# Fitting a helical minibinder to a STAS/SEC14 domain protein

How can two helices cover a surface rich in exposed aromatic and aliphatic side chains while also accommodating its charged and polar groups? That is the problem posed by this site on a STAS/SEC14 domain-containing protein from Methanomicrobiales. Every structure and every conclusion about binding here comes from computational prediction, not measurement.

Target sequence: MVGHADDFLRVCGMQARKFMSPQPELQHMITKLPESSANIVGFRVQGKLADEDYQQRLLPPIEEAISANQKIRLLFQMENFEGWTAHGAWDDFINWPKFMSVERMAVVVDQNWQEFMTWLFRVASSLTHMEIRFFRTTEMAEAWEWLRSP

Starting binder, 84 residues: SMSPEEIAAEKILISFMIEMVETVIRMFKALRKRTKELIKEYKAEGSEDAKKKIKKLKKLLKKINDGLKELREGLAKLEEELAQ

Each candidate carries substitutions in the binder and is compared with the running best, initially the starting design.

## Helix 1 and its surroundings

Q: What do E19K in helix 1 and K63L in helix 2 do together?

A: The candidate is less likely to bind, by the model, and is set aside. Binder E19 has no steady target contact, and K63 only grazes target L127. The candidate's pose is too uncertain for contacts to explain the result.

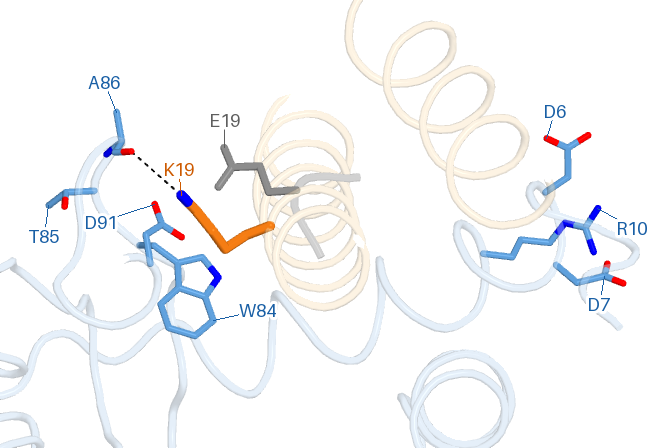
Binder E19K near target W84, T85 and A86, with the old side chain gray, the new one orange and target residues blue. Only one of the repeated predictions is pictured each time, with dashes for its possible hydrogen bonds; a bond that most other predictions lack is treated as absent in the text.

Q: What follows from M17Q in helix 1?

A: It is expected to enhance affinity greatly, and becomes the running best. Glutamine lies against target W113 and F116, just as methionine does, but the pose shifts. Binder E19 gains a salt bridge to target K48, and binder M20 reaches target G83. The polar amide may favor this new seating.

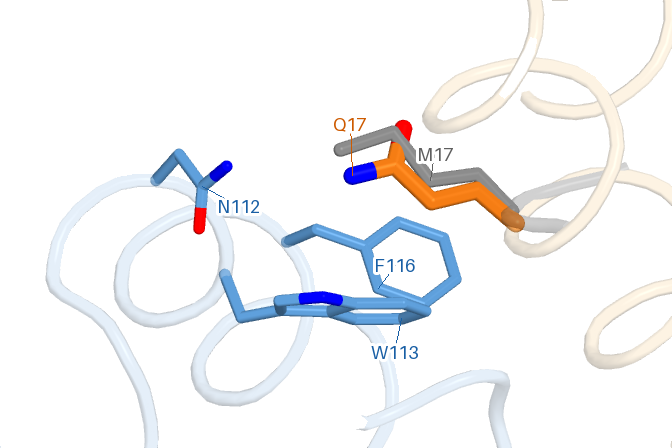
M17Q beside target N112, W113 and F116, with the old binder laid onto the new pose.

Q: How does R34D in helix 1 fare with K56R in helix 2?

A: The predicted effect is strongly negative. Neither position holds a steady target contact before or after, so direct contacts offer no explanation. The pose moves, and helix 1 loses packing on target T85 and W90.

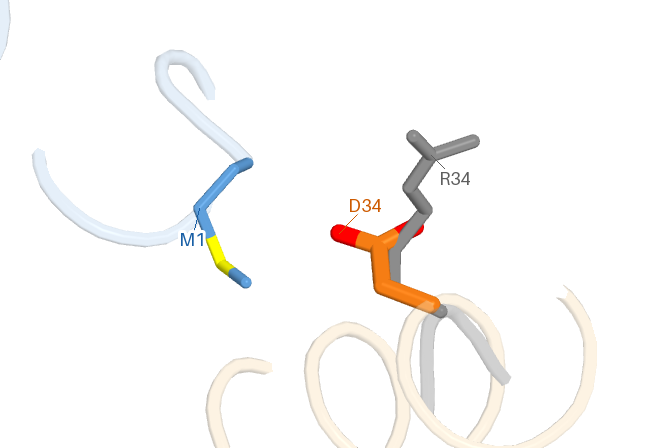
R34D with target M1, the old binder laid onto the new pose.

Q: What about F16Q and R26A, both in helix 1?

A: Predicted affinity is essentially unchanged, so the running best stays. Glutamine keeps phenylalanine's packing on target E82 and W113, while alanine gives up only a faint touch on target H87. Neither original side chain seems essential in this pose.

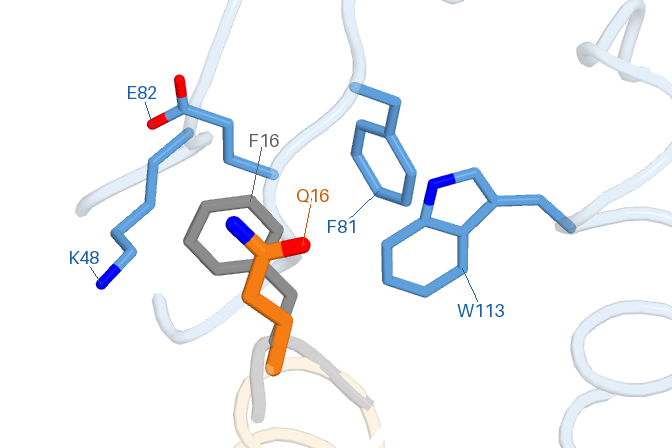
F16Q among target K48, F81, E82 and W113.

Q: Does T23S, removing a methyl group from helix 1, matter?

A: The predicted effect is neutral, and the candidate is not kept. Threonine rests on target T85, H87 and W90, whereas serine retains only W90. The lost contacts apparently contribute little.

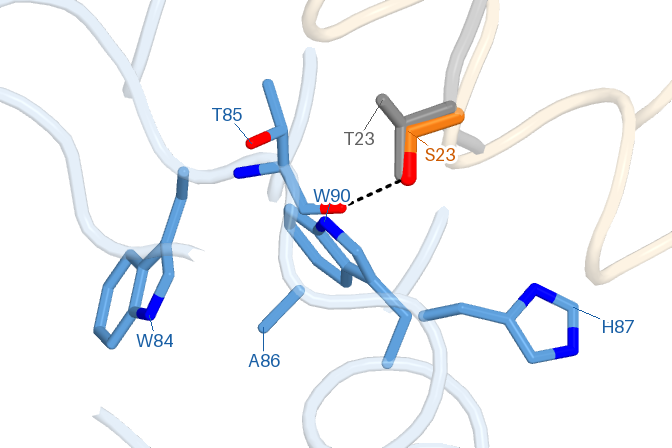
T23S near target T85, H87 and W90.

Q: What does F16R do in helix 1?

A: The candidate is about as likely to bind, by the model, and the running best stands. Arginine packs on target E82 and W113 as phenylalanine does, with no salt bridge appearing. As glutamine also suggests, a long side chain may suffice without a ring.

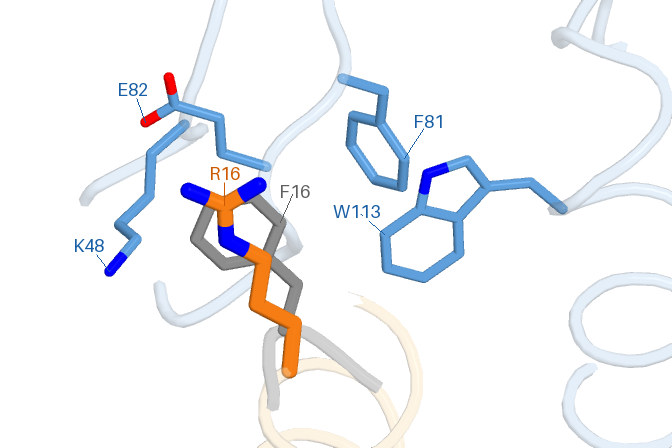
F16R among target K48, F81, E82 and W113.

Q: What happens when L13F joins T23S in helix 1?

A: The pair is expected to enhance affinity and becomes the running best. Phenylalanine covers target N112 and W113, as leucine does, and serine only skims target W84, A86 and W90, where threonine packs on T85, H87 and W90. In the shifted pose, binder M20 gains a backbone hydrogen bond with target W84, while binder L31 and R34 reach target W96 and F93. Since T23S alone is neutral, the gain probably needs the new ring, though the substitutions may cooperate.

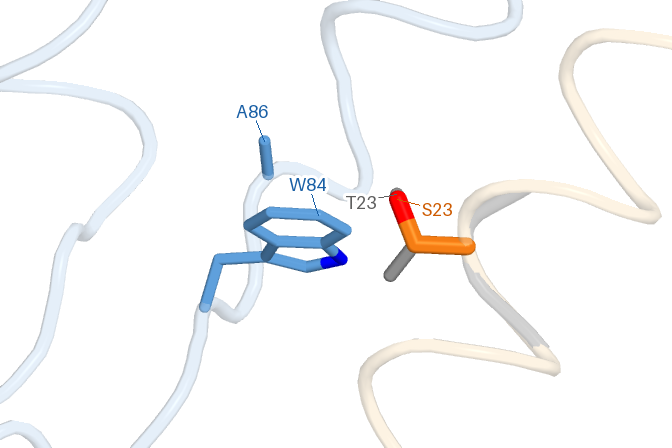
T23S beside target W84 and A86, with the old binder laid onto the new pose.

## Helix 2 and the target helix bearing W119

Q: How does A30L in helix 1 combine with E70R in helix 2?

A: Together they are expected to reduce affinity sharply. Binder E70 forms a salt bridge with target R122, a hydrogen bond to W119, and packing on W119 and V123. Arginine keeps only the W119 packing, and leucine loses alanine's light touch on target W90. Repulsion from target R122 is plausible, but this pair cannot isolate it.

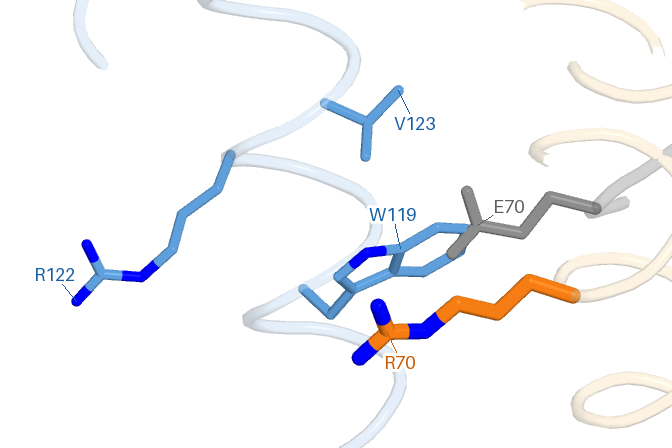
E70R facing target W119, R122 and V123.

Q: What comes of G67E in helix 2?

A: By the model, binding becomes far less likely. Glycine barely meets target V123, while glutamate packs against it and hydrogen-bonds to target S126. However, the pose shifts, breaking the links to target K48 and W84. The added bulk probably pushes the binder out of place.

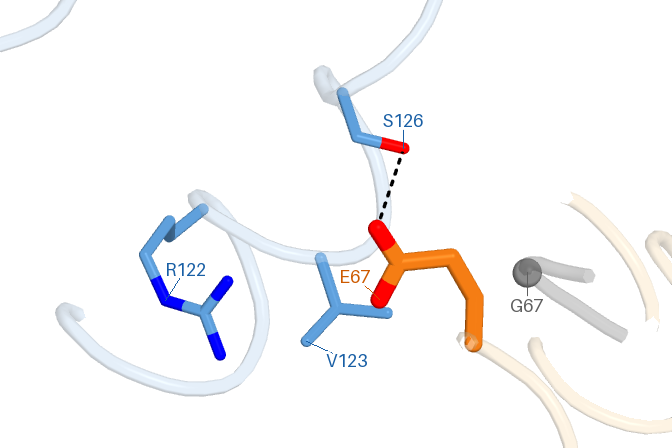
G67E beside target R122, V123 and S126.

## Polar and aromatic contacts along helix 1

Q: What is the effect of E19T?

A: The predicted effect is negative. Glutamate's salt bridge to target K48 disappears, and the short, uncharged threonine finds no steady partner. The hydrogen bond to target W84 also goes, suggesting that the charge pair helps position helix 1.

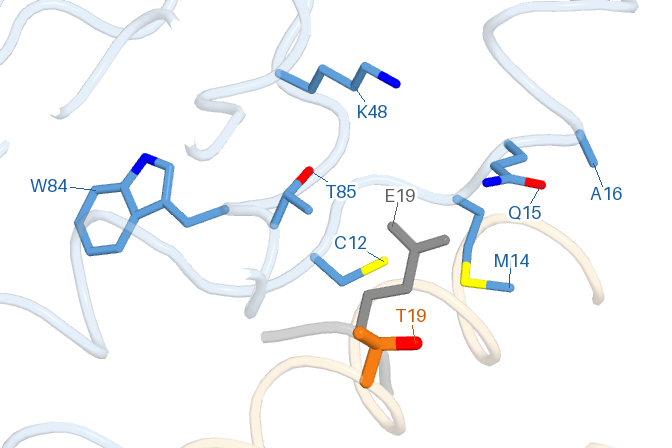
E19T with target K48, W84 and T85.

Q: How do S15F and Q17Y fare together?

A: A large drop in affinity is expected. Binder position 15 makes no steady contact either way. Tyrosine keeps glutamine's packing on target F116, adds W113 and hydrogen-bonds to the N112 backbone. Yet the binder shifts, losing its bond to target W84 and its packing on F93 and W96. Tyrosine may be too bulky, though S15F could contribute.

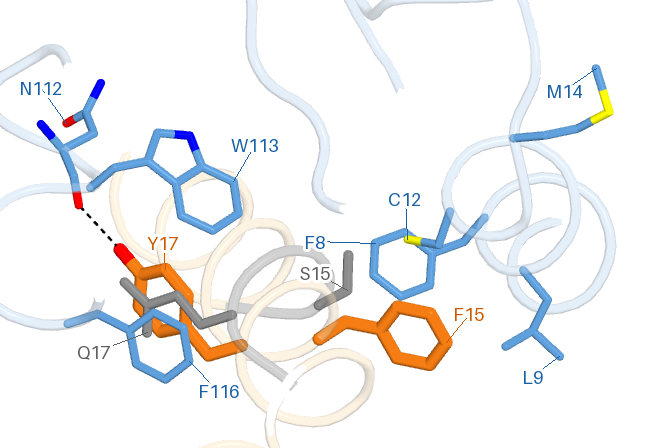
Q17Y and S15F with target residues including N112, W113 and F116.

## The nonpolar core and its borders

Q: What do L71G and L82D do in helix 2?

A: The candidate is much less likely to bind, by the model. Binder L71 packs on target W119 and V123, whereas glycine merely brushes target L120. Binder position 82 has no steady contact in either form. Lost packing and a more flexible helix are plausible causes, but the substitutions are not separated.

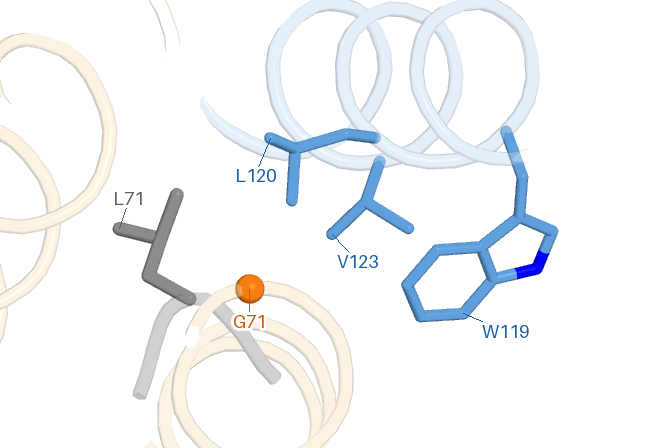
L71G opposite target W119, L120 and V123.

Q: What does S23I do in helix 1?

A: It is expected to reduce affinity markedly. Serine lightly touches target W84, A86 and W90, and isoleucine no more than grazes W84 and W90. The pose shifts and the salt bridge to target K48 breaks. With serine and threonine both tolerated earlier, this spot seems to suit small, polar side chains.

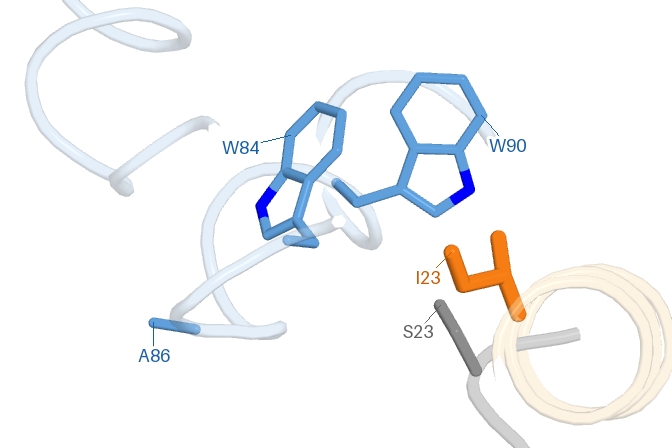
S23I beside target W84, A86 and W90.

Q: What results from F13L with L31K in helix 1?

A: The predicted effect is large and negative. Binder position 13 keeps target W113 but loses N112, and position 31 trades target W96 for L127. Both removing the ring and placing a charge among nonpolar residues could be costly.

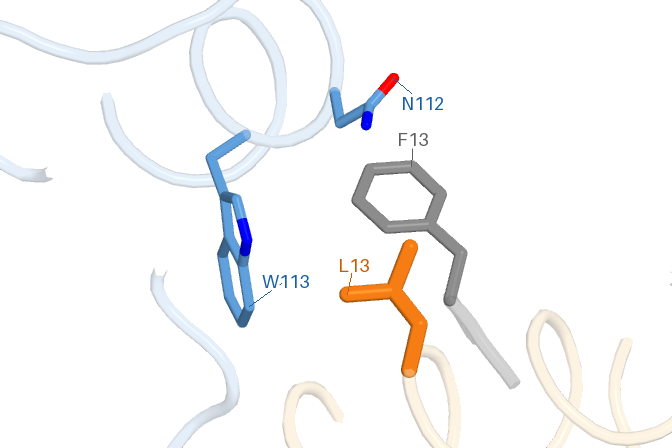
F13L against target N112 and W113.

Q: What does E70K do in helix 2?

A: The model makes binding less likely. Lysine retains packing on target V123 but loses glutamate's hydrogen bond to W119 and salt bridge with R122. Together with the arginine candidate, this suggests that the site prefers an acid.

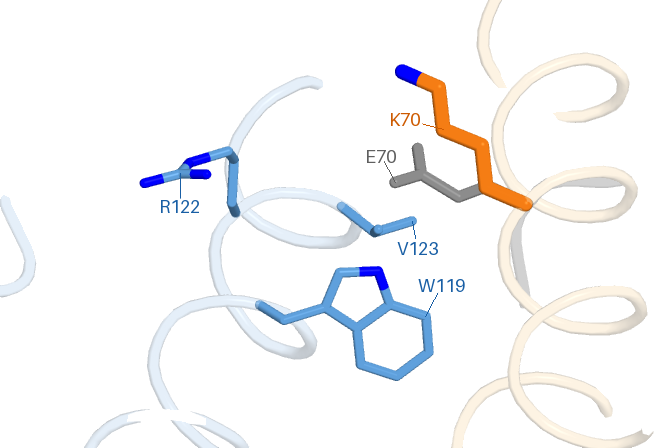
E70K facing target W119, R122 and V123.

Q: How about L71M and L82V in helix 2?

A: The pair is expected to reduce affinity. Methionine packs on target W119 and V123 like leucine, and binder position 82 still lacks steady contact. The pose nonetheless shifts, costing helix 1 contacts with target W84, F93 and W96. Local contacts do not reveal why.

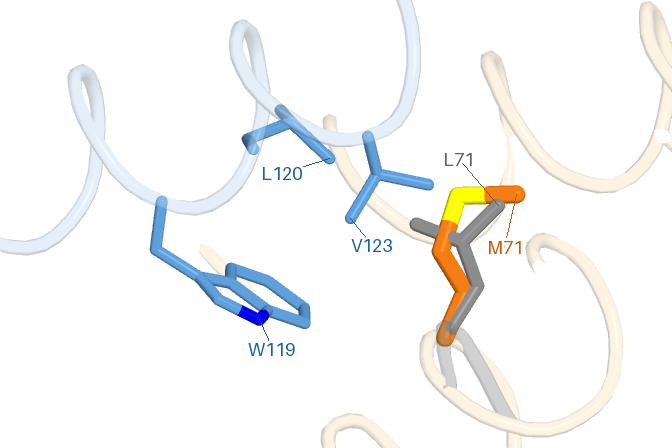
L71M against target W119, L120 and V123, with the old binder laid onto the new pose.

Q: What follows from F13M with L31K in helix 1?

A: Binding is far less likely, by the model. Methionine keeps target W113 but loses N112, while lysine leaves target W96 and scarcely reaches L127. Both candidates with L31K also lose binder F13, so the two costs cannot be separated.

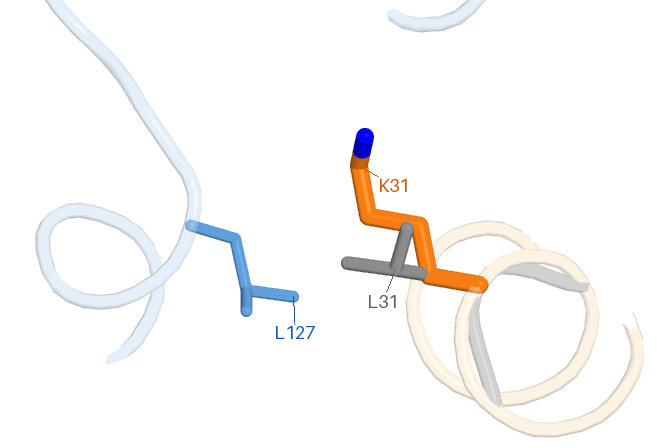
L31K near target L127, with the old binder laid onto the new pose.

Q: What do I64H and L71P do in helix 2?

A: Their predicted effect is strongly negative. Histidine preserves isoleucine's contact with target L127, while proline keeps target V123 but loses W119. Proline lacks the backbone NH needed for helical hydrogen bonding and may distort the helix, though histidine could share responsibility.

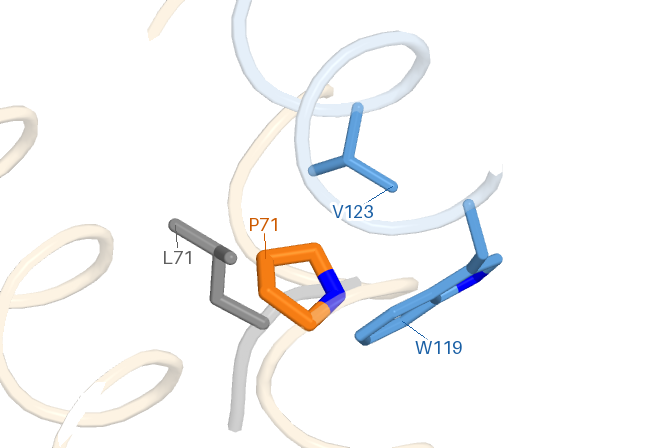
L71P beside target W119 and V123.

## What this target wants

The overall best carries L13F, M17Q and T23S. By the model, it is far more likely to bind than the starting design, and its interface is confidently predicted.

Final sequence: SMSPEEIAAEKIFISFQIEMVESVIRMFKALRKRTKELIKEYKAEGSEDAKKKIKKLKKLLKKINDGLKELREGLAKLEEELAQ

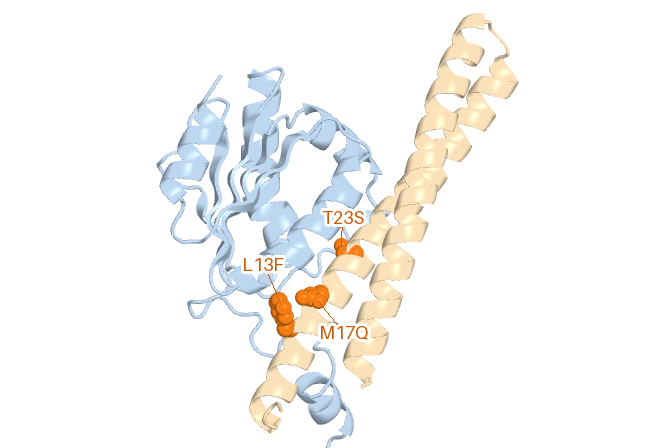
The final complex, with the target pale blue, the binder pale orange and side chains that differ from the start as orange spheres.

The predictions favor a nonpolar core, with binder M20 nestled among target F81, W84, W113, F116, M117 and L120. Binder V21, V24, M27, F28, L60 and I64 extend that core, although none is varied alone. The best design also sets F13 against target W113, L31 against target W96, and L71 against target W119 and V123.

Around this core, the predictions favor acids at binder positions 19 and 70, facing target K48 and R122. They also favor glutamine at binder position 17, a small polar residue at 23, and glycine over glutamate at 67. Binder position 16 tolerates long polar side chains.

The predictions argue against a positive charge at binder position 70 and added bulk at 23 or 67. Less directly, they discourage tyrosine at 17, lysine at 31, and glycine or proline at 71. A new local contact appears to be a poor trade when it displaces the rest of the binder.